# Redesigning a minibinder against a (2Fe-2S)-binding protein

The starting design was a helical minibinder of 72 residues, set against a (2Fe-2S)-binding protein from a Planctomycetota bacterium. However plausible they seem, the structures and binding effects described here were computed, not measured.

Starting design: PFEKYKDEFGKYIPNAEEIVEEIEKKVEEEGVSEEVVEKIMEKPAGHAETPEEAEEALNRILNFIGKLPPKN

Target: MRTPRVVFGDTVVPATPGHDLLALLLSAQADIQYLCMGGSCGTCRVQIRAGRAHLAPMGEAEQALLPDSDGGERLACQALVIGDGDVVVAQE

The predicted pose of the binder on its target:
Amino acid sequence: MRTPRVVFGDTVVPATPGHDLLALLLSAQADIQYLCMGGSCGTCRVQIRAGRAHLAPMGEAEQALLPDSDGGERLACQALVIGDGDVVVAQE
Amino acid sequence: PFEKYKDEFGKYIPNAEEIVEEIEKKVEEEGVSEEVVEKIMEKPAGHAETPEEAEEALNRILNFIGKLPPKN
Repeated sequence: MRTPRVVFGDTVVPATPGHDLLALLLSAQADIQYLCMGGSCGTCRVQIRAGRAHLAPMGEAEQALLPDSDGGERLACQALVIGDGDVVVAQE
Repeated sequence: PFEKYKDEFGKYIPNAEEIVEEIEKKVEEEGVSEEVVEKIMEKPAGHAETPEEAEEALNRILNFIGKLPPKN
């Protein structure tokens, strides 16, 4: 089994368990939009193109900000990586 | 490398120097990229309009540093 990765455009980073998408992508200097880093503003909203099952479930605060999401849209600063598969992320 | 932020945020809040020093210490302890941390500090420097916003922004940065993976 190869090491799972998080992919955002041209940025590829190991899907290290226990880190959220925003932290991993910023550590690789991805051009991802964010503002509050705390899950309160929705600026870090991303679309999970593949691998949504490889992210921890949405918490109550995240679900409140994204009430219609079934996991295909997440807040990058709240979406913890499990590390059991690849995650492909996009941001509009 | 973060000395300029002590002055910049110190105009708004009296404890800015203390918080920036904690950020420096945490960056060294966690072994995270200084370049990444400096980039995330620049954003609130341009957006904070009140002392409360500046303090909150610095504390959020401090907390977020603990979420970053170490540099390789």

The binder presented its third and fourth helices to the target. On helix 3, Glu35 hydrogen-bonded to target Gln29, Val36 lay against target Leu26 and Ser27, and Ile40 and Lys43 met target Tyr34, the lysine also bonding to its backbone. On helix 4, Arg60 rested on target Cys36, Phe64 covered a nonpolar patch of target Leu22, Ala23, Leu26 and Met37, and the Lys67 backbone bonded to target His19. In the tail loop, Leu68 touched target Ala23, while Pro69 lay across target His19, Ala23, Leu24 and Ser27.

Each trial made substitutions in the best binder so far, called the parent.

## Trial 1: Positions 36, 39 and 64

With leucine in place of Val36, arginine in place of Lys39 and arginine in place of Phe64, the design was predicted to bind far worse. No reliable pose emerged, so the new contacts were unknown. Bringing a charge to the nonpolar patch beneath Phe64 was a plausible cause, though it was not tested alone. The starting design remained the parent.

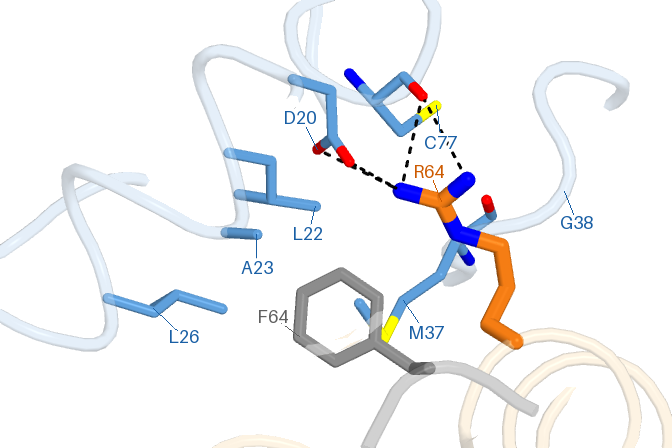
Arginine (new, orange) in place of Phe64 (old, gray), with target residues including Leu22, Ala23, Leu26 and Met37 (blue). Only one of the repeated predictions is pictured each time, with dashes for its possible hydrogen bonds; a bond that most other predictions lack is treated as absent in the text.

## Trial 2: Positions 44 and 64

Glutamine in place of Pro44 and tyrosine in place of Phe64 were predicted to be highly advantageous. Pro44 had made no lasting contact, whereas Gln44 hydrogen-bonded to the backbone of target Leu35 and lay against target Met37. Tyr64 kept a ring on target Leu22, Ala23 and Met37, left Leu26, and added hydrogen bonds to target Asp20 and the Ala23 backbone.

Binder Ile40 also gained contact with target Leu26 and Met37, while Glu35 lost its bond to target Gln29. Both substitutions probably contributed by pairing with polar groups around the patch, and both were carried forward.

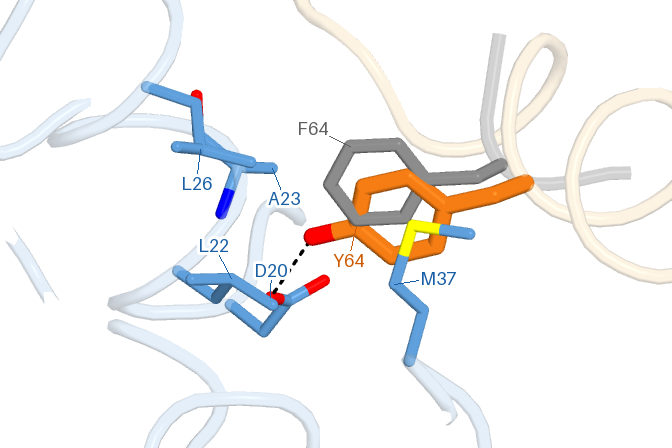
Tyrosine in place of Phe64, with target Asp20, Leu22, Ala23, Leu26 and Met37.

## Trial 3: Positions 43 and 60

A variant with histidine in place of Lys43 and asparagine in place of Arg60 outperformed the parent in silico. In that parent, Lys43 and Arg60 had merely rested on target Tyr34 and Cys36, respectively. Their replacements kept those contacts and hydrogen-bonded to the backbones of the same residues, although binder Val36 parted from target Leu26. Shorter, less flexible polar side chains may have suited this exposed backbone. The variant became the parent.

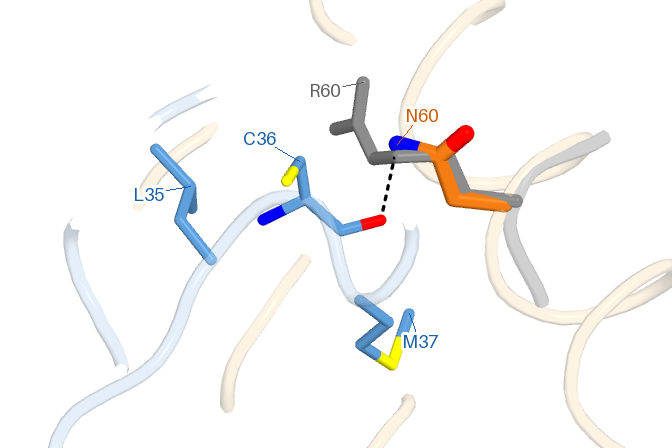
Asparagine in place of Arg60, beside target Leu35, Cys36 and Met37.

## Trial 4: Positions 1, 43 and 64

Arginine in place of Pro1, lysine in place of His43 and phenylalanine in place of Tyr64 were together expected to hurt. Position 1 stayed clear of the target, and Lys43 reproduced the histidine's contacts. Phe64 regained target Leu26 but, lacking a hydroxyl, lost the bonds to target Asp20 and Ala23, the likeliest source of the decline. The parent was retained.

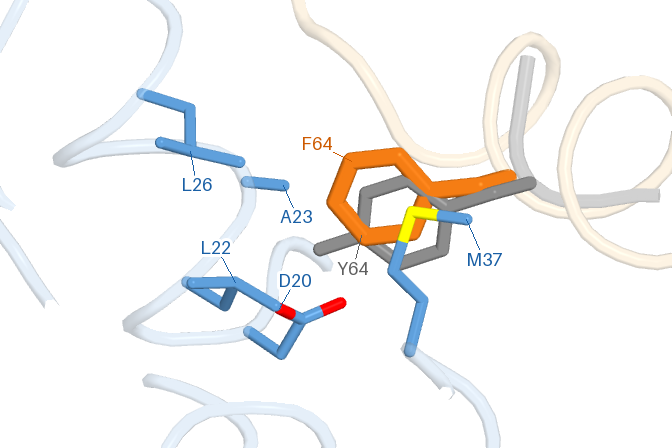
Phenylalanine in place of Tyr64, near target Asp20, Ala23 and Leu26.

## Trial 5: Positions 60, 61 and 68

The design with aspartate in place of Asn60, valine in place of Ile61 and methionine in place of Leu68 was predicted to bind worse. Asp60 still touched target Cys36 but no longer bonded to its backbone, perhaps because a carboxylate cannot donate a hydrogen bond as an amide can. Met68 only grazed target Ala23, where leucine had packed, and position 61 stayed marginal. Binder His43 gained contact with target Leu35, while the parent's hydrogen bond from Lys39 to target Gln29 disappeared.

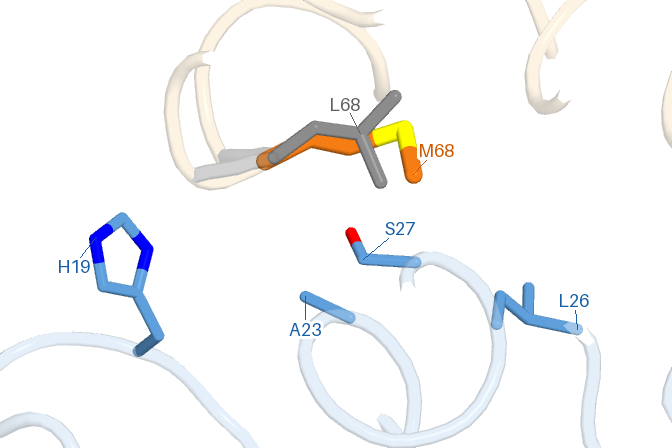
Methionine in place of Leu68, with target His19, Ala23, Leu26 and Ser27.

## Trial 6: Positions 39, 44 and 64

Glutamine in place of Lys39, tyrosine in place of Gln44 and lysine in place of Tyr64 were predicted to be severely damaging. The variant could not be placed on the target with confidence. Each outgoing residue had been hydrogen-bonded to the target, so no single one could be blamed, although a flexible, charged lysine seemed a poor stand-in for a ring on nonpolar surface.

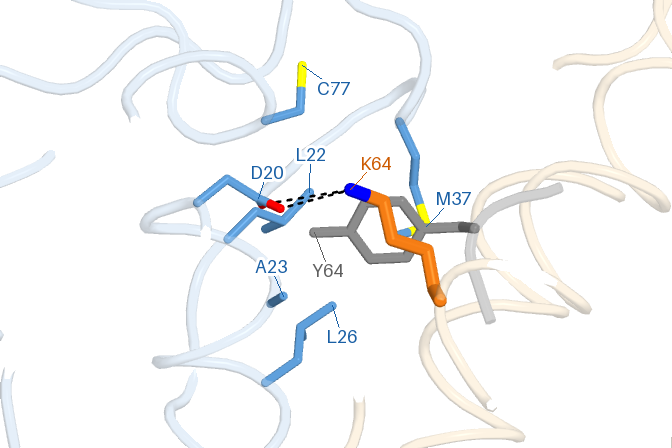
Lysine in place of Tyr64, near target Asp20, Leu22, Ala23 and Met37.

## Trial 7: Positions 40 and 64

With leucine in place of Ile40 and glutamate in place of Tyr64, the binder greatly underperformed the parent in silico. Glu64 kept only the packing on target Met37 and brought a negative charge close to target Asp20, probably turning a hydrogen bond into repulsion. Leu40 held target Leu26 but traded Met37 for Tyr34. Binder Lys67 gained a bond to the backbone of target Met37, while Lys39 lost its bond to target Gln29 and Pro69 left target Ala23.

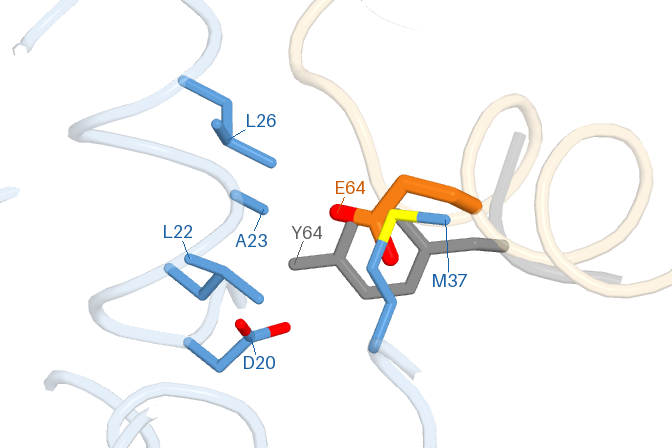
Glutamate in place of Tyr64, near target Asp20 and Met37.

## Trial 8: Positions 43, 44 and 64

Lysine in place of His43, proline in place of Gln44 and phenylalanine in place of Tyr64 were expected to hurt greatly. These reversions kept much of the packing but removed the hydrogen bonds to target Tyr34, Leu35, Asp20 and Ala23. Binder Lys39 also lost its bond to target Gln29. Trial 4 had shared the lysine and phenylalanine, kept Gln44 and suffered less, which suggested that the glutamine mattered in its own right.

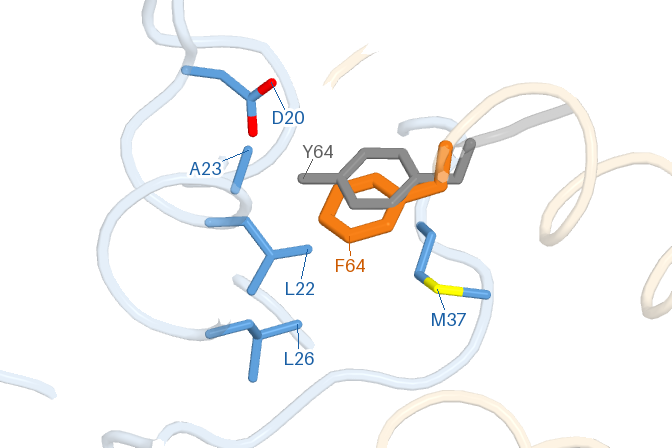
Phenylalanine in place of Tyr64, with target Asp20, Leu22, Leu26 and Met37.

## Trial 9: Positions 64 and 67

A binder carrying histidine in place of Tyr64 and leucine in place of Lys67 was predicted to bind far worse. His64 still bonded to target Asp20 and touched Met37, but the smaller ring gave up target Leu22 and Ala23. Leu67 preserved the backbone bond to target His19. Binder Pro69 exchanged target Ala23 for Leu24, and Lys39 lost its bond to target Gln29. Reaching the aspartate was apparently insufficient without the tyrosine's wider coverage.

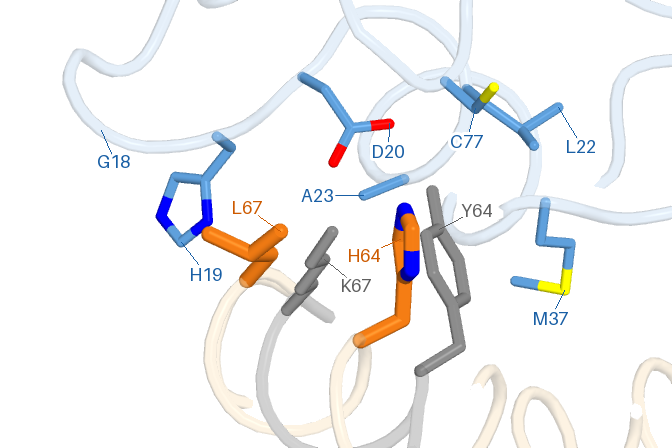
Histidine in place of Tyr64 and leucine in place of Lys67, near target His19, Asp20 and Met37.

## Trial 10: Positions 40 and 44

Threonine in place of Ile40 and histidine in place of Gln44 were predicted to be strongly damaging. His44 kept the glutamine's contacts and added packing on target Leu35. The smaller, more polar Thr40 held target Met37 but lost Leu26, which binder Val36 now touched. Reduced nonpolar bulk at position 40 was the more visible explanation, though a cost from histidine could not be excluded.

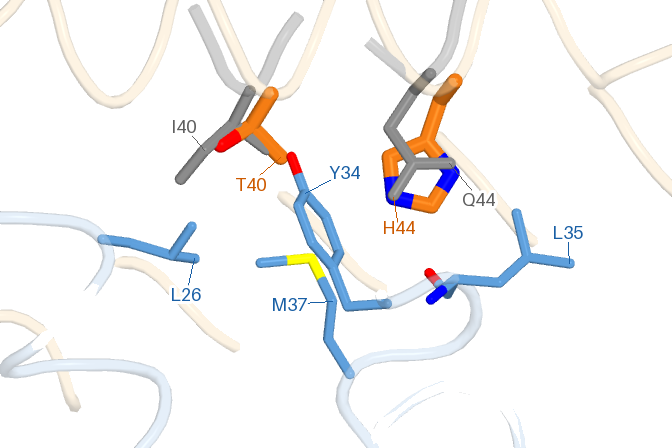
Histidine in place of Gln44 and threonine in place of Ile40, with target Leu26, Tyr34, Leu35 and Met37.

## Trial 11: Positions 67 and 69

The variant with histidine in place of Lys67 and tyrosine in place of Pro69 underperformed by a wide margin in silico. His67 kept the backbone bond to target His19 and added a bond to target Asp20. Tyr69, however, touched only His19, whereas proline had also covered target Ala23 and Ser27. Proline's compact, rigid ring probably seated the tail better against the target's helix.

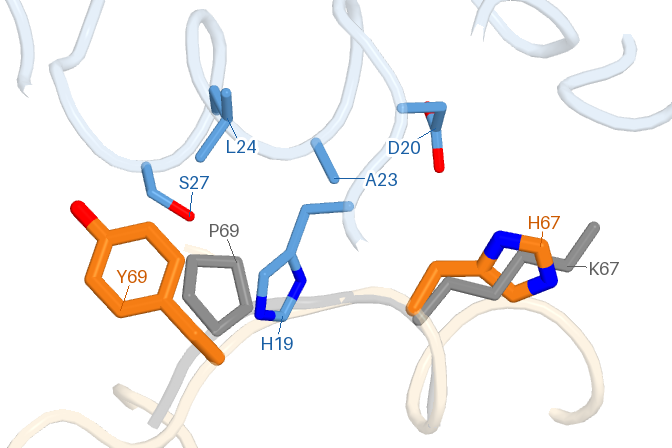
Tyrosine in place of Pro69 and histidine in place of Lys67, with target His19, Asp20, Ala23 and Ser27.

## Trial 12: Positions 35, 61 and 68

Tyrosine in place of Glu35, threonine in place of Ile61 and serine in place of Leu68 were expected to hurt badly. Where Glu35 had only brushed target Gln29, Tyr35 bonded to it and packed against it and target Ser27. Position 61 remained peripheral, and Ser68 lost the leucine's hold on target Ala23.

The pose shifted, bringing binder Val36 onto target Leu26 and Ile40 onto target Tyr34. Meanwhile Tyr64 lost its packing on target Ala23, and Lys39 and Lys67 lost their bonds to target Gln29 and His19. The gains along helix 3 seemingly could not repay the loosening near the tail.

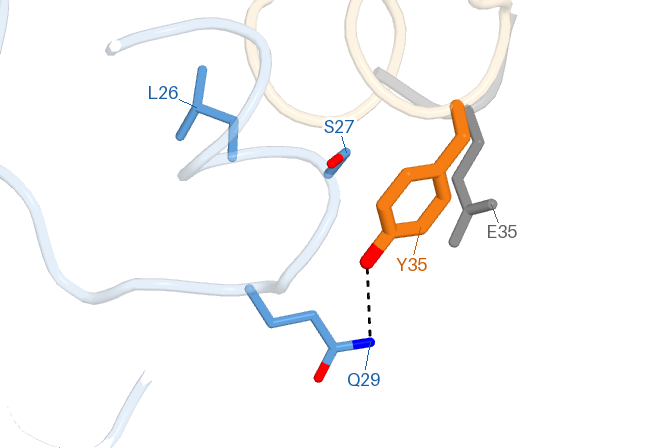
Tyrosine in place of Glu35, near target Leu26, Ser27 and Gln29, with the old binder laid onto the new pose.

## Trial 13: Positions 67 and 69

With valine in place of Lys67 and asparagine in place of Pro69, the design was predicted to bind much worse. Val67 lost the backbone bond to target His19, and Asn69 merely skimmed that residue, abandoning target Ala23 and Ser27. Valine is poorly suited to helices and asparagine lacks proline's rigidity, so either might have unsettled this end of the binder.

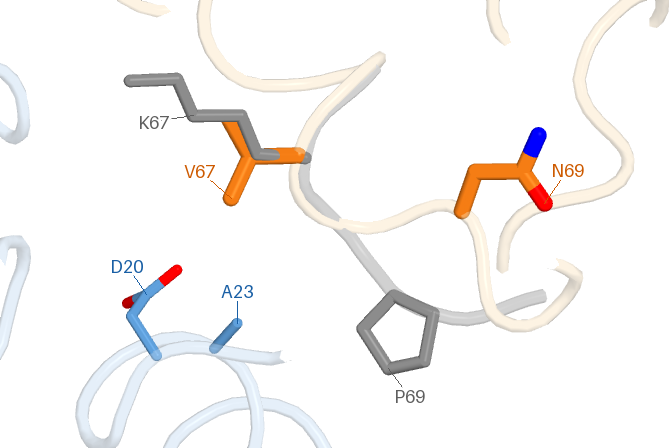
Asparagine in place of Pro69 and valine in place of Lys67, near target Asp20 and Ala23, with the old binder overlaid on the new pose.

## Trial 14: Positions 40, 64 and 68

Glutamine in place of Ile40, leucine in place of Tyr64 and tyrosine in place of Leu68 were predicted to be highly damaging. No dependable pose was found. The outgoing residues had jointly covered target Leu22, Ala23, Leu26 and Met37. Added polarity at 40, loss of the ring and hydroxyl at 64, or extra bulk at 68 could each have spoiled that fit.

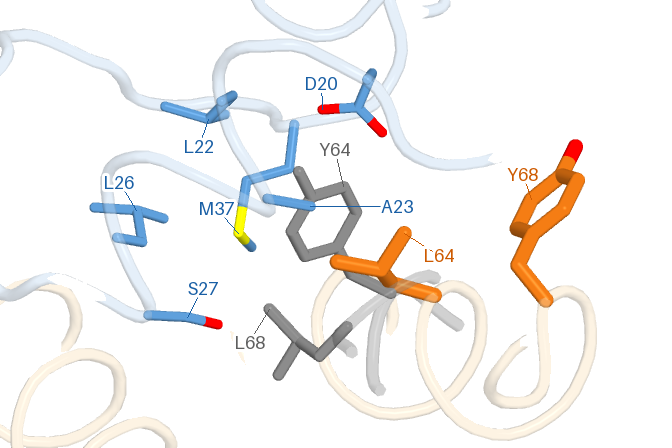
Leucine in place of Tyr64 and tyrosine in place of Leu68, laid onto the parent's pose near target Asp20, Ala23 and Met37.

## Trial 15: Positions 40 and 61

A design with serine in place of Ile40 and aspartate in place of Ile61 severely underperformed in silico. Its placement on the target was uncertain. Serine was probably too small and polar to cover target Leu26 and Met37 as isoleucine had. Ile61 had scarcely met the target, so a charge there may instead have disturbed the binder's own packing.

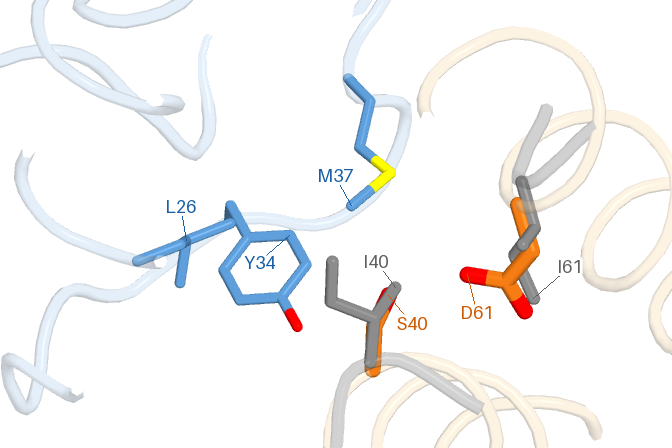
Serine in place of Ile40 and aspartate in place of Ile61, with target Leu26, Tyr34 and Met37.

## Trial 16: Positions 43 and 68

Phenylalanine in place of His43 and methionine in place of Leu68 were expected to hurt severely. Phe43 lay against target Tyr34 and Leu35 but had no ring nitrogen to maintain the bond to the Tyr34 backbone. Met68, as in trial 5, made only glancing contact with target Ala23. Either loss could have contributed.

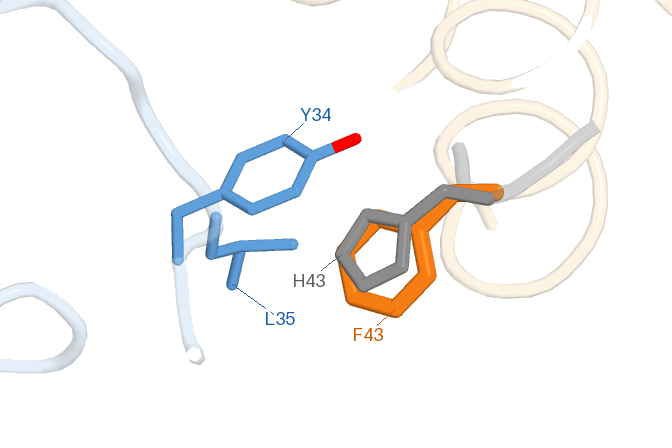
Phenylalanine in place of His43, beside target Tyr34 and Leu35.

## Trial 17: Positions 39, 48 and 49

With arginine in place of Lys39, valine in place of Ala48 and glutamine in place of Glu49, the design was predicted to bind better than the parent, which was still that of trial 3. Arg39 rested on target Gln29 without the lysine's hydrogen bond, and loop positions 48 and 49 made no persistent contact before or after. The contacts did not explain the gain. All three substitutions were kept.

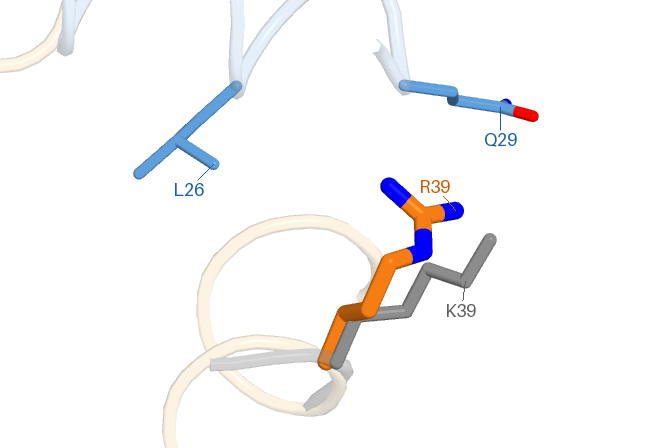
Arginine in place of Lys39, near target Leu26 and Gln29.

## What the target wants from a binder

The design from trial 17 was the best overall. It had a confidently modelled interface and was predicted to bind far better than the start, from which it differed by Arg39, His43, Gln44, Val48, Gln49, Asn60 and Tyr64.

Final design: PFEKYKDEFGKYIPNAEEIVEEIEKKVEEEGVSEEVVERIMEHQAGHVQTPEEAEEALNNILNYIGKLPPKN

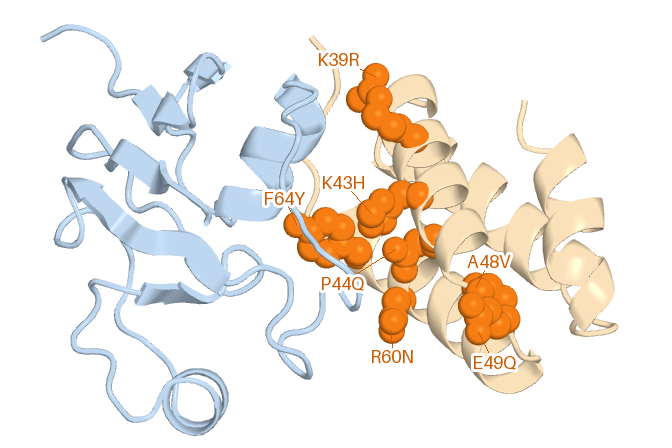
The final complex, with the target pale blue, the binder pale orange and side chains that differ from the start as orange spheres.

Because substitutions always came in groups, the preference at each position remained an inference. The predictions favored a nonpolar center ringed by hydrogen bonds. Tyrosine at binder position 64 supplied both, covering target Leu22, Ala23 and Met37 while bonding to Asp20 and the Ala23 backbone. Isoleucine at 40 completed the center over target Leu26 and Met37. Histidine at 43, glutamine at 44 and asparagine at 60 offered polar partners to the backbone of target Tyr34, Leu35 and Cys36. Near the tail, the predictions favored leucine at 68 and proline at 69 against target Ala23, with the backbone at 67 bonded to target His19.

They disfavored designs with charged or smaller side chains at 64, polar ones at 40, side chains unable to donate a hydrogen bond at 43, 44 or 60, or replacements for Leu68 and Pro69, even when those designs gained contacts elsewhere.